Biochemist: The target is putative transcriptional regulatory protein MJ0173 from Methanocaldococcus jannaschii: MVEDSFLTDTQIKVLKLRKKGLTQEEIAKMLGTSRANISMIEKRAKENIKKAYNTIKIYNRIMAPLSIEIEEGTDVLEIPDIVFKKADEEGIKVKYNTLELIELIKENASEFIEKRTVKKKFKIYILENGDLDVGGS

The starting nanobody, numbered sequentially, is: QLQLVETGGGLVKPGGSLRLSCVVSGFNLRFRAMAWVRQAPGKELEWVSSIRAFSGTTYYEDSVKGRFTISTDNAKNTLYLQMSSLKPEDTAVYYCARDKDWLYPGLWDYDHWGQGTQVTVSS

Computed backbone of the complex, before any changes:
Amino acid sequence: MVEDSFLTDTQIKVLKLRKKGLTQEEIAKMLGTSRANISMIEKRAKENIKKAYNTIKIYNRIMAPLSIEIEEGTDVLEIPDIVFKKADEEGIKVKYNTLELIELIKENASEFIEKRTVKKKFKIYILENGDLDVGGS
Amino acid sequence: QLQLVETGGGLVKPGGSLRLSCVVSGFNLRFRAMAWVRQAPGKELEWVSSIRAFSGTTYYEDSVKGRFTISTDNAKNTLYLQMSSLKPEDTAVYYCARDKDWLYPGLWDYDHWGQGTQVTVSS
Repeated sequence: MVEDSFLTDTQIKVLKLRKKGLTQEEIAKMLGTSRANISMIEKRAKENIKKAYNTIKIYNRIMAPLSIEIEEGTDVLEIPDIVFKKADEEGIKVKYNTLELIELIKENASEFIEKRTVKKKFKIYILENGDLDVGGS
Repeated sequence: QLQLVETGGGLVKPGGSLRLSCVVSGFNLRFRAMAWVRQAPGKELEWVSSIRAFSGTTYYEDSVKGRFTISTDNAKNTLYLQMSSLKPEDTAVYYCARDKDWLYPGLWDYDHWGQGTQVTVSS
């Protein structure tokens, strides 16, 4: 019994064969179709998977126990204090220390930051599992 | 400038071992998800292994489980793939890749790649 998902039976079959290392040409021969058709099926399958992951990401942000908006002009070095203060008020464990938070923000929110200053506002989410996510408002 | 540089490939006999290294610069490996991806002759790219560097959570393709170990040395900004019990079918160019998504790796969506290192397993 196939579970309800965004992947078709054919997409699942192609993904399984690709996981085994078969080329698109080999799969096309096996399934009696063109390589171009296998390429299109695989592309659509990957798009469906990506959309499903993005859906879960959005859902996890919505359900995040903590969401903190970081305003334009904020000193990046002050962000950990903002996060810790809010997390303490809500009784939420943050699994990153000050230095780790600064580095995570620099790595994953770079488009919102110039040097030490926030140039575009963004949000920091503390997810249910304690992981930190960042995204635009 | 982002760079990923693989080393450690070579010729090895079946049953042998190799350790691949990927030194990264221009970003902090610790806060990323990283992968090894390989391409065998005449085949398409095949995902091999991924790691969330901060947590150390690892993921493996079925055919390499128990034989390959992905790891990081975050202080050296270096990703490793320890390969043992090598088989002729492991012959491929091995690429170090940075997953676009640091929280949800495994989407085969990589934004930066190394140039690759050749691994040949042959008598």

Structural biologist: All the complexes are modelled, so structures and binding outcomes alike are predictions rather than measurements.

Biochemist: Is binding impaired by changing the nanobody's phenylalanine 27 to lysine and aspartate 109 to tryptophan? Phe27 grazes target Glu107, and Asp109 forms a salt bridge with target Lys50.

Structural biologist: Yes, predicted binding is impaired, so the starting design remains the parent. The mutant has no reliable pose, leaving the lost bridge as only a possible cause.

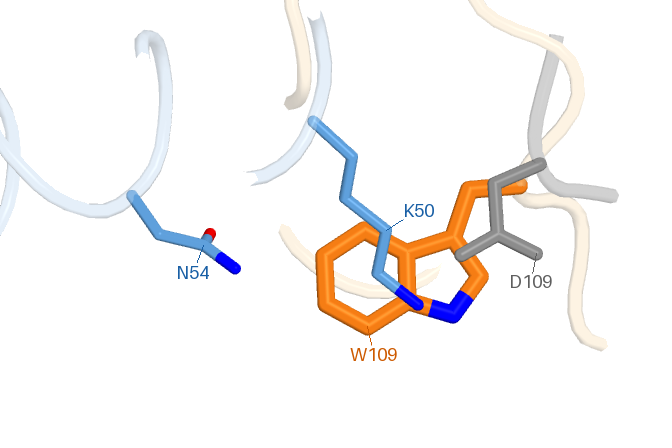
Aspartate 109 to tryptophan, with the old side chain gray, the new one orange, and target Lys50 and Asn54 blue. Throughout, dashed lines are the polar contacts of just the one model drawn; the text follows the consensus of the predictions, so the two can differ.

Biochemist: What's the verdict on phenylalanine 31 to lysine with aspartate 109 to tyrosine? Phe31 lies against target Glu100, Glu103, Leu104 and Glu107, while Asp109 pairs with target Lys50.

Structural biologist: Unfavorable: weaker predicted binding, with no convincing placement. Despite the surrounding acids, that patch may prefer a ring to a positive charge, though either edit could be responsible.

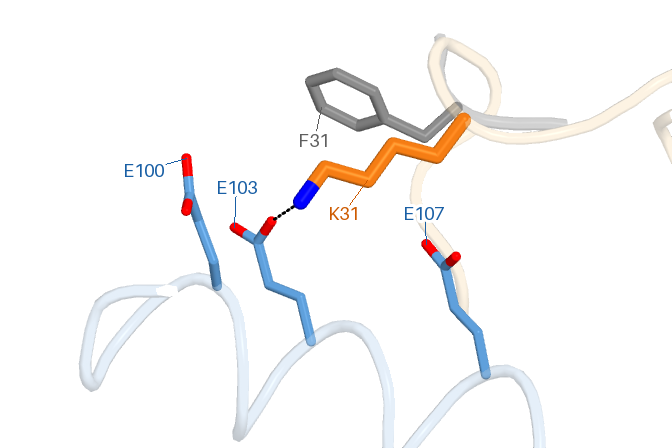
Phenylalanine 31 to lysine near target Glu100, Glu103 and Glu107, with the old binder overlaid on the new pose.

Biochemist: Does tyrosine 104 to glutamine with leucine 107 to threonine gain or lose affinity? Both old residues touch target Tyr53; Tyr104 also rests on target Lys57 and hydrogen-bonds to Asn60.

Structural biologist: It gains predicted affinity and becomes the parent. Gln104 only brushes target Lys57 and Asn60, Thr107 has no stable partner, and binder Asp109 loses its bridge. Binder Trp102 now reaches target Tyr96, but the contacts don't readily explain the gain.

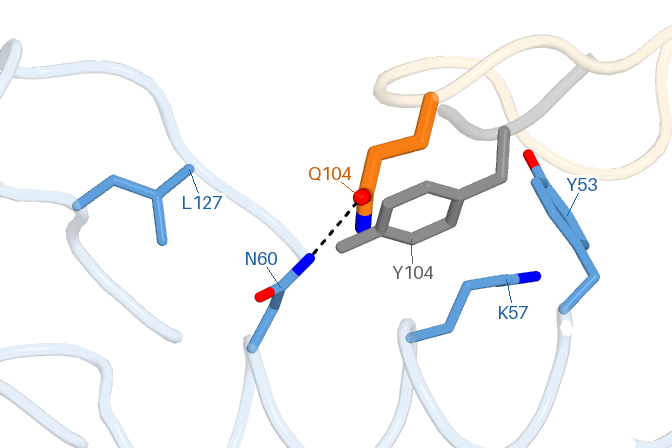
Tyrosine 104 to glutamine beside target Tyr53, Lys57 and Asn60.

Biochemist: Is binding worse or better with tryptophan 102 to tyrosine and glutamine 104 back to tyrosine? Trp102 sits against target Tyr96, Leu104 and Asn108; Gln104 skims target Lys57 and Asn60.

Structural biologist: Better, as modelled, and both edits carry forward. Tyr102 contacts target Leu104, Asn108 and Val134 and hydrogen-bonds to the backbone of Leu132 and Val134. Tyr104 regains target Lys57 and Asn60, and binder Asp109 recovers its bridge. The added hydrogen bonds plausibly anchor CDR3, the third binding loop, but neither edit earns sole credit.

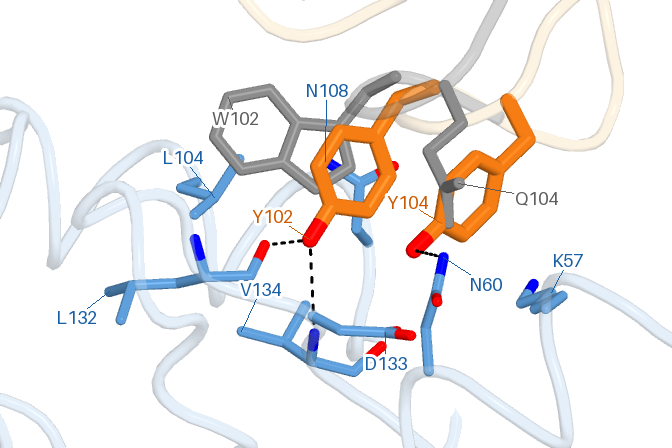
Tryptophan 102 to tyrosine and glutamine 104 to tyrosine among target Lys57, Asn60, Leu104, Asn108, Leu132 and Val134.

Biochemist: Is binding impaired by arginine 30 to histidine with aspartate 109 to glutamine? The old residues form salt bridges with target Glu100 and Lys50, respectively.

Structural biologist: No, predicted binding is about the same, and the parent stays. His30 makes no lasting contact, while Gln109 leans on target Lys50 and hydrogen-bonds to Asn54. Both bridges seem dispensable here, perhaps because new contacts compensate.

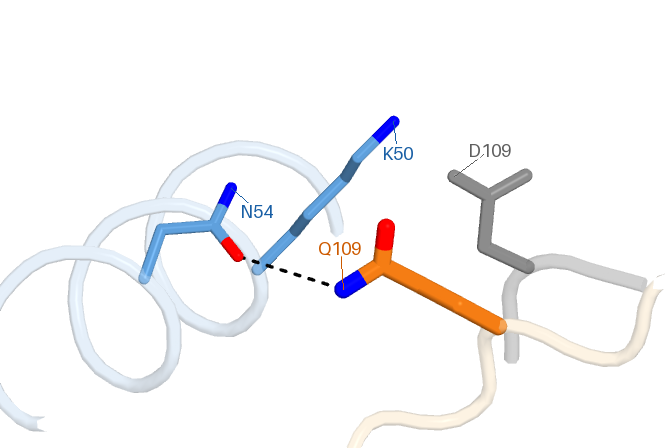
Aspartate 109 to glutamine beside target Lys50 and Asn54.

Biochemist: What's the verdict on asparagine 28 to histidine with leucine 103 to histidine? Asn28 makes a backbone hydrogen bond to target Glu107; Leu103 lies across target Asp131 and Asp133.

Structural biologist: Unfavorable: far weaker computed binding, without a trustworthy pose. Histidine may fit that target strand less well than the nonpolar leucine, although the edits aren't separated.

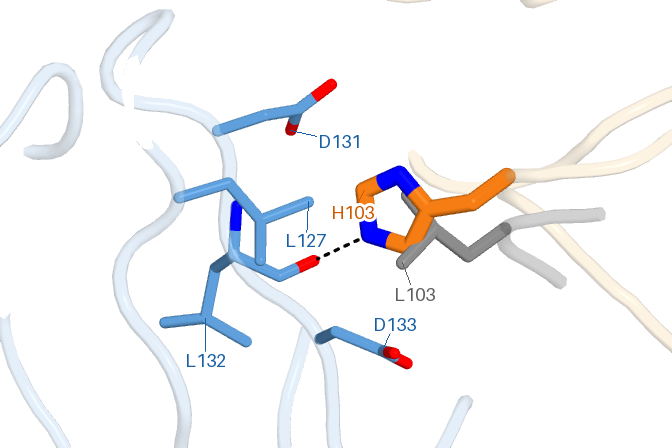
Leucine 103 to histidine near target Leu127, Asp131 and Asp133.

Biochemist: Does tyrosine 102 to lysine with aspartate 109 to glutamine gain or lose affinity? Tyr102 holds the target backbone at Leu132 and Val134, and Asp109 pairs with target Lys50.

Structural biologist: It loses a great deal of predicted affinity, and no dependable complex emerges. Gln109 is tolerated alongside His30, so suspicion falls on Lys102, which would put a charge among nonpolar side chains.

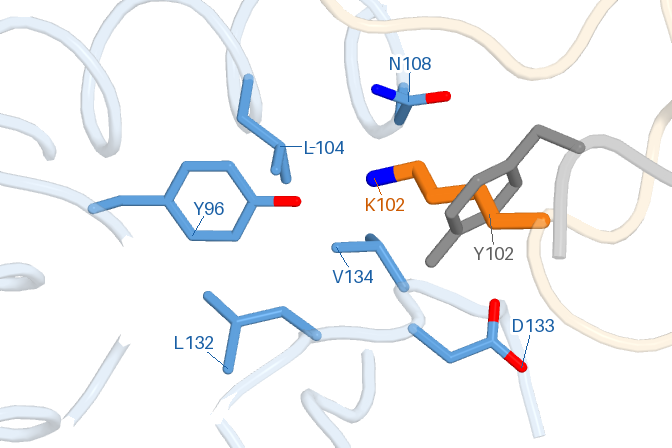
Tyrosine 102 to lysine among target Leu104, Asn108, Leu132 and Val134.

Biochemist: Is binding worse or better with aspartate 99 to histidine and threonine 107 back to leucine? Asp99 has no consistent target partner; Thr107 now rests on target Tyr53.

Structural biologist: Slightly better in the prediction, making this the parent. His99 also lacks a partner, Leu107 merely grazes target Tyr53, and binder Lys100 comes near the like-charged target Lys50. These contacts leave the small gain unexplained.

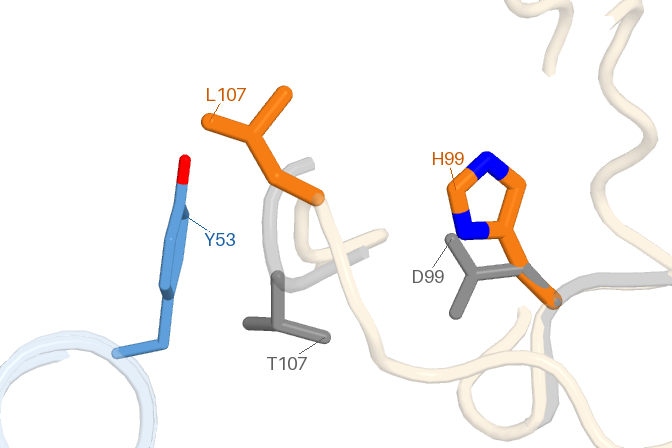
Threonine 107 to leucine and aspartate 99 to histidine, with target Tyr53 and the old binder overlaid on the new pose.

Biochemist: Is binding impaired by arginine 30 to tryptophan with leucine 103 to arginine? Arg30 pairs with target Glu100; Leu103 covers target Asp131 and Asp133.

Structural biologist: Yes, predicted binding is severely impaired. Arg103 forms salt bridges with both aspartates, yet Trp30 hardly reaches Glu100, and binder Tyr102 and Tyr104 lose packing against target Val134 and Asn60. The longer arginine may unsettle its neighbors, though Trp30 could share the blame.

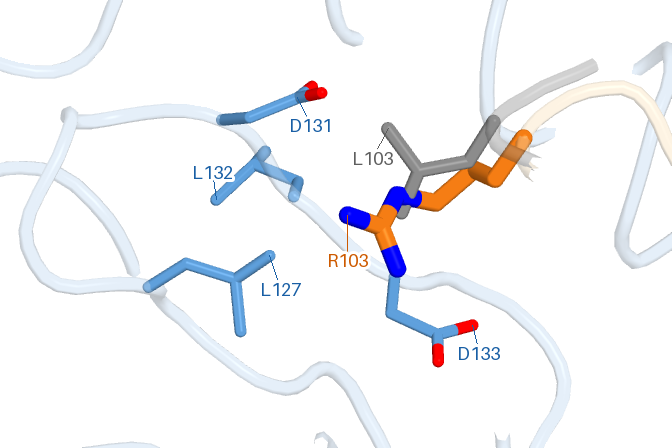
Leucine 103 to arginine beside target Asp131 and Asp133.

Biochemist: What's the verdict on phenylalanine 31 to arginine with leucine 107 to phenylalanine? Phe31 lies along the target helix from Glu100 to Asn108; Leu107 skims target Tyr53.

Structural biologist: Unfavorable: much weaker predicted binding, with no credible pose. Both mutants with a positive charge at binder position 31 fare badly, suggesting the ring matters, though each carries a second edit.

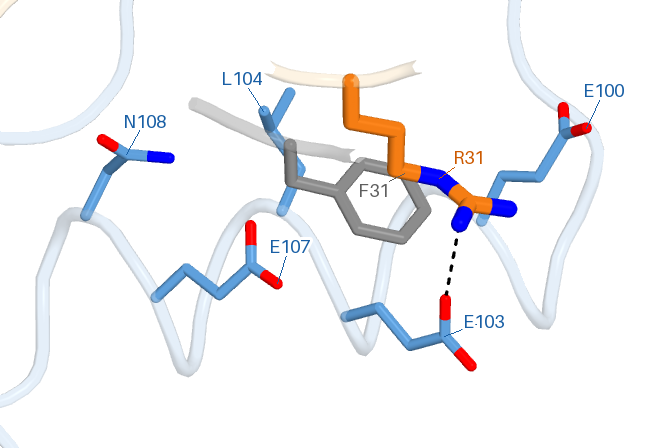
Phenylalanine 31 to arginine among target Glu100, Glu103, Leu104, Glu107 and Asn108.

Biochemist: Explain whether asparagine 28 to histidine with tryptophan 108 to methionine gains or loses affinity. Asn28 contacts target Glu107; Trp108 rests on target Lys46 and Ile49.

Structural biologist: It loses modelled affinity. His28 keeps its hold on Glu107 and adds a hydrogen bond, but Met108 finds no regular partner, and binder Tyr102 loses its bond to target Val134. Losing the broad tryptophan ring seems the likelier cost.

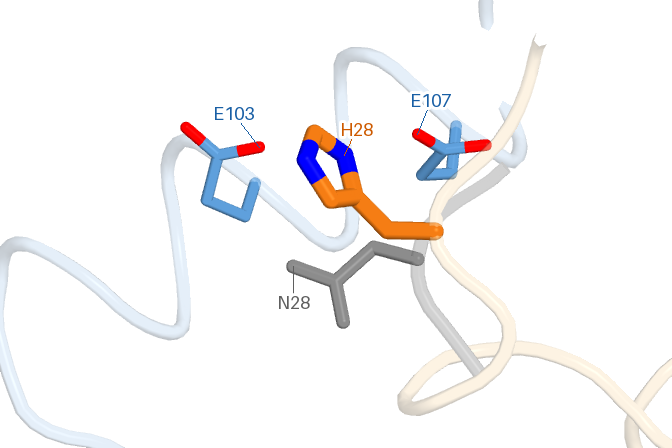
Asparagine 28 to histidine near target Glu103 and Glu107.

Biochemist: Is binding worse or better with histidine 99 to alanine and tyrosine 104 to phenylalanine? His99 lacks a stable target contact; Tyr104 touches target Lys57 and hydrogen-bonds to Asn60.

Structural biologist: Worse, by prediction. Phe104 keeps Lys57 but loses Asn60, and Ala99 remains unengaged. The missing hydroxyl may matter, but the earlier Gln104 mutant improves without that bond, so an indirect effect of Ala99 is also possible.

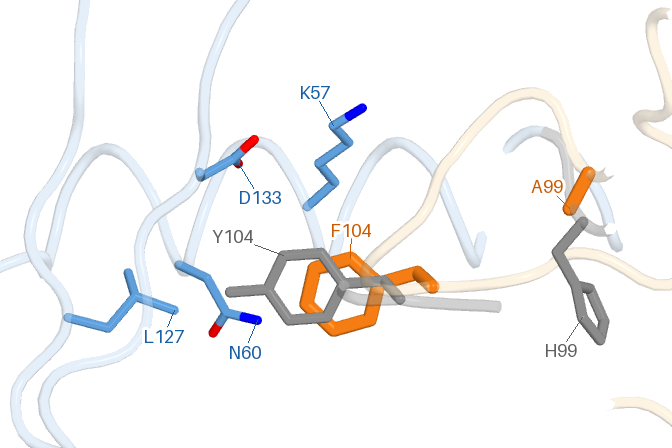
Tyrosine 104 to phenylalanine and histidine 99 to alanine, with target Lys57 and Asn60.

Biochemist: Is binding impaired by aspartate 101 to asparagine with tryptophan 108 to aspartate? Asp101 forms a salt bridge with target Lys57; Trp108 covers target Lys46 and Ile49.

Structural biologist: Yes, it's expected to weaken. Asn101 scarcely meets Lys57, and Asp108 holds nothing consistently. Removing a charge pair and a packing surface together probably accounts for it.

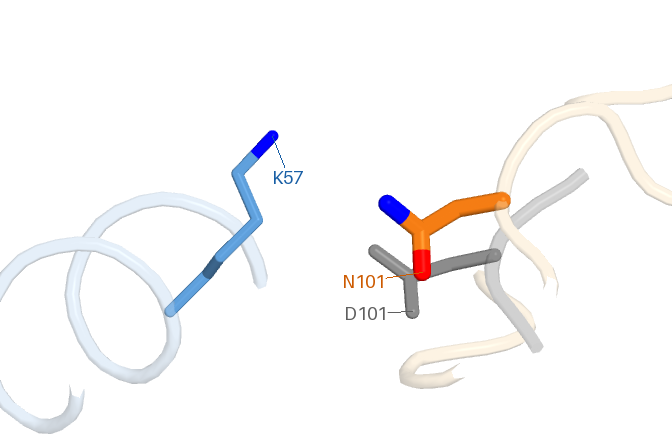
Aspartate 101 to asparagine beside target Lys57.

Biochemist: What's the verdict on glycine 106 to phenylalanine with tryptophan 108 to glycine? Gly106 grazes target Tyr53; Trp108 sits on target Lys46 and Ile49.

Structural biologist: Indifferent: no real predicted change, so the parent stays. Gly108 gives up those contacts, while Phe106 settles against Tyr53 and binder Arg98 pairs with target Glu107. These gains may offset the missing tryptophan.

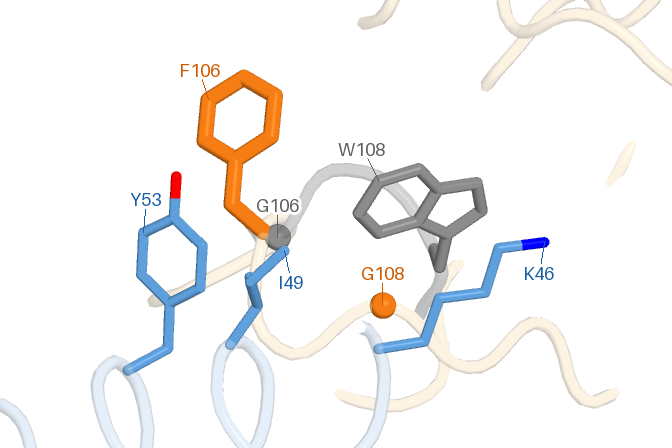
Tryptophan 108 to glycine and glycine 106 to phenylalanine near target Lys46, Ile49 and Tyr53.

Biochemist: Does asparagine 28 to serine with glycine 106 to phenylalanine gain or lose affinity? Asn28 hydrogen-bonds to target Glu107, and Gly106 lightly touches target Tyr53.

Structural biologist: It loses predicted affinity. Ser28 keeps Glu107 and adds a hydrogen bond to target Glu103, and Phe106 again meets Tyr53. However, binder Arg30 and Phe31 lose packing against target Glu100 and Glu107, respectively, so the first binding loop may sit less snugly.

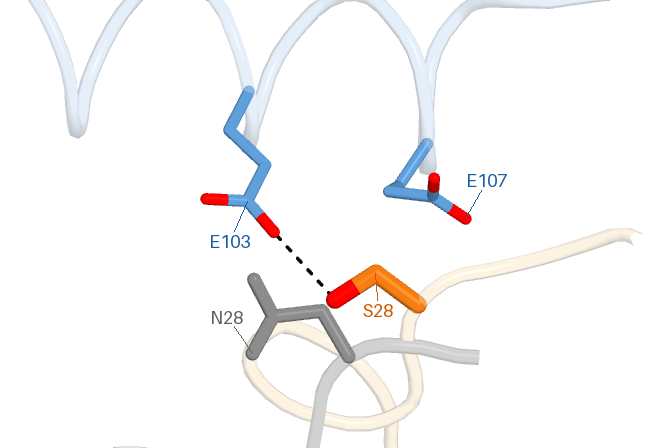
Asparagine 28 to serine near target Glu103 and Glu107.

Biochemist: Which design comes out best?

Structural biologist: The current parent, whose net edits are aspartate 99 to histidine and tryptophan 102 to tyrosine. It is predicted to bind far better than the start, with moderate confidence in its interface: QLQLVETGGGLVKPGGSLRLSCVVSGFNLRFRAMAWVRQAPGKELEWVSSIRAFSGTTYYEDSVKGRFTISTDNAKNTLYLQMSSLKPEDTAVYYCARHKDYLYPGLWDYDHWGQGTQVTVSS

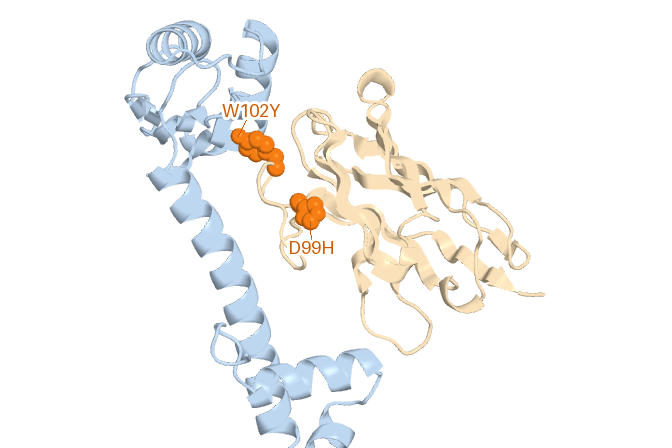
The final complex, with the target pale blue, the binder pale orange, and side chains differing from the start as orange spheres.

Biochemist: So what does this target want from a binder?

Structural biologist: The predictions favor binder Phe31 against the target helix around Leu104, and Tyr102 combining ring packing with hydrogen bonds to the target backbone at Leu132 and Val134. Next to it, they favor nonpolar Leu103 over the target's aspartates, with Asp101 and Tyr104 engaging target Lys57. Binder Trp108 seems worth keeping against target Lys46 and Ile49 unless other contacts replace it, while the salt bridges from binder positions 30 and 109 look negotiable.

They disfavor positive charges at binder positions 31, 102 and 103, even beside acidic partners, as well as histidine at 103 and possibly bulky rings at 109. Because the edits come in pairs, each of these preferences remains an inference.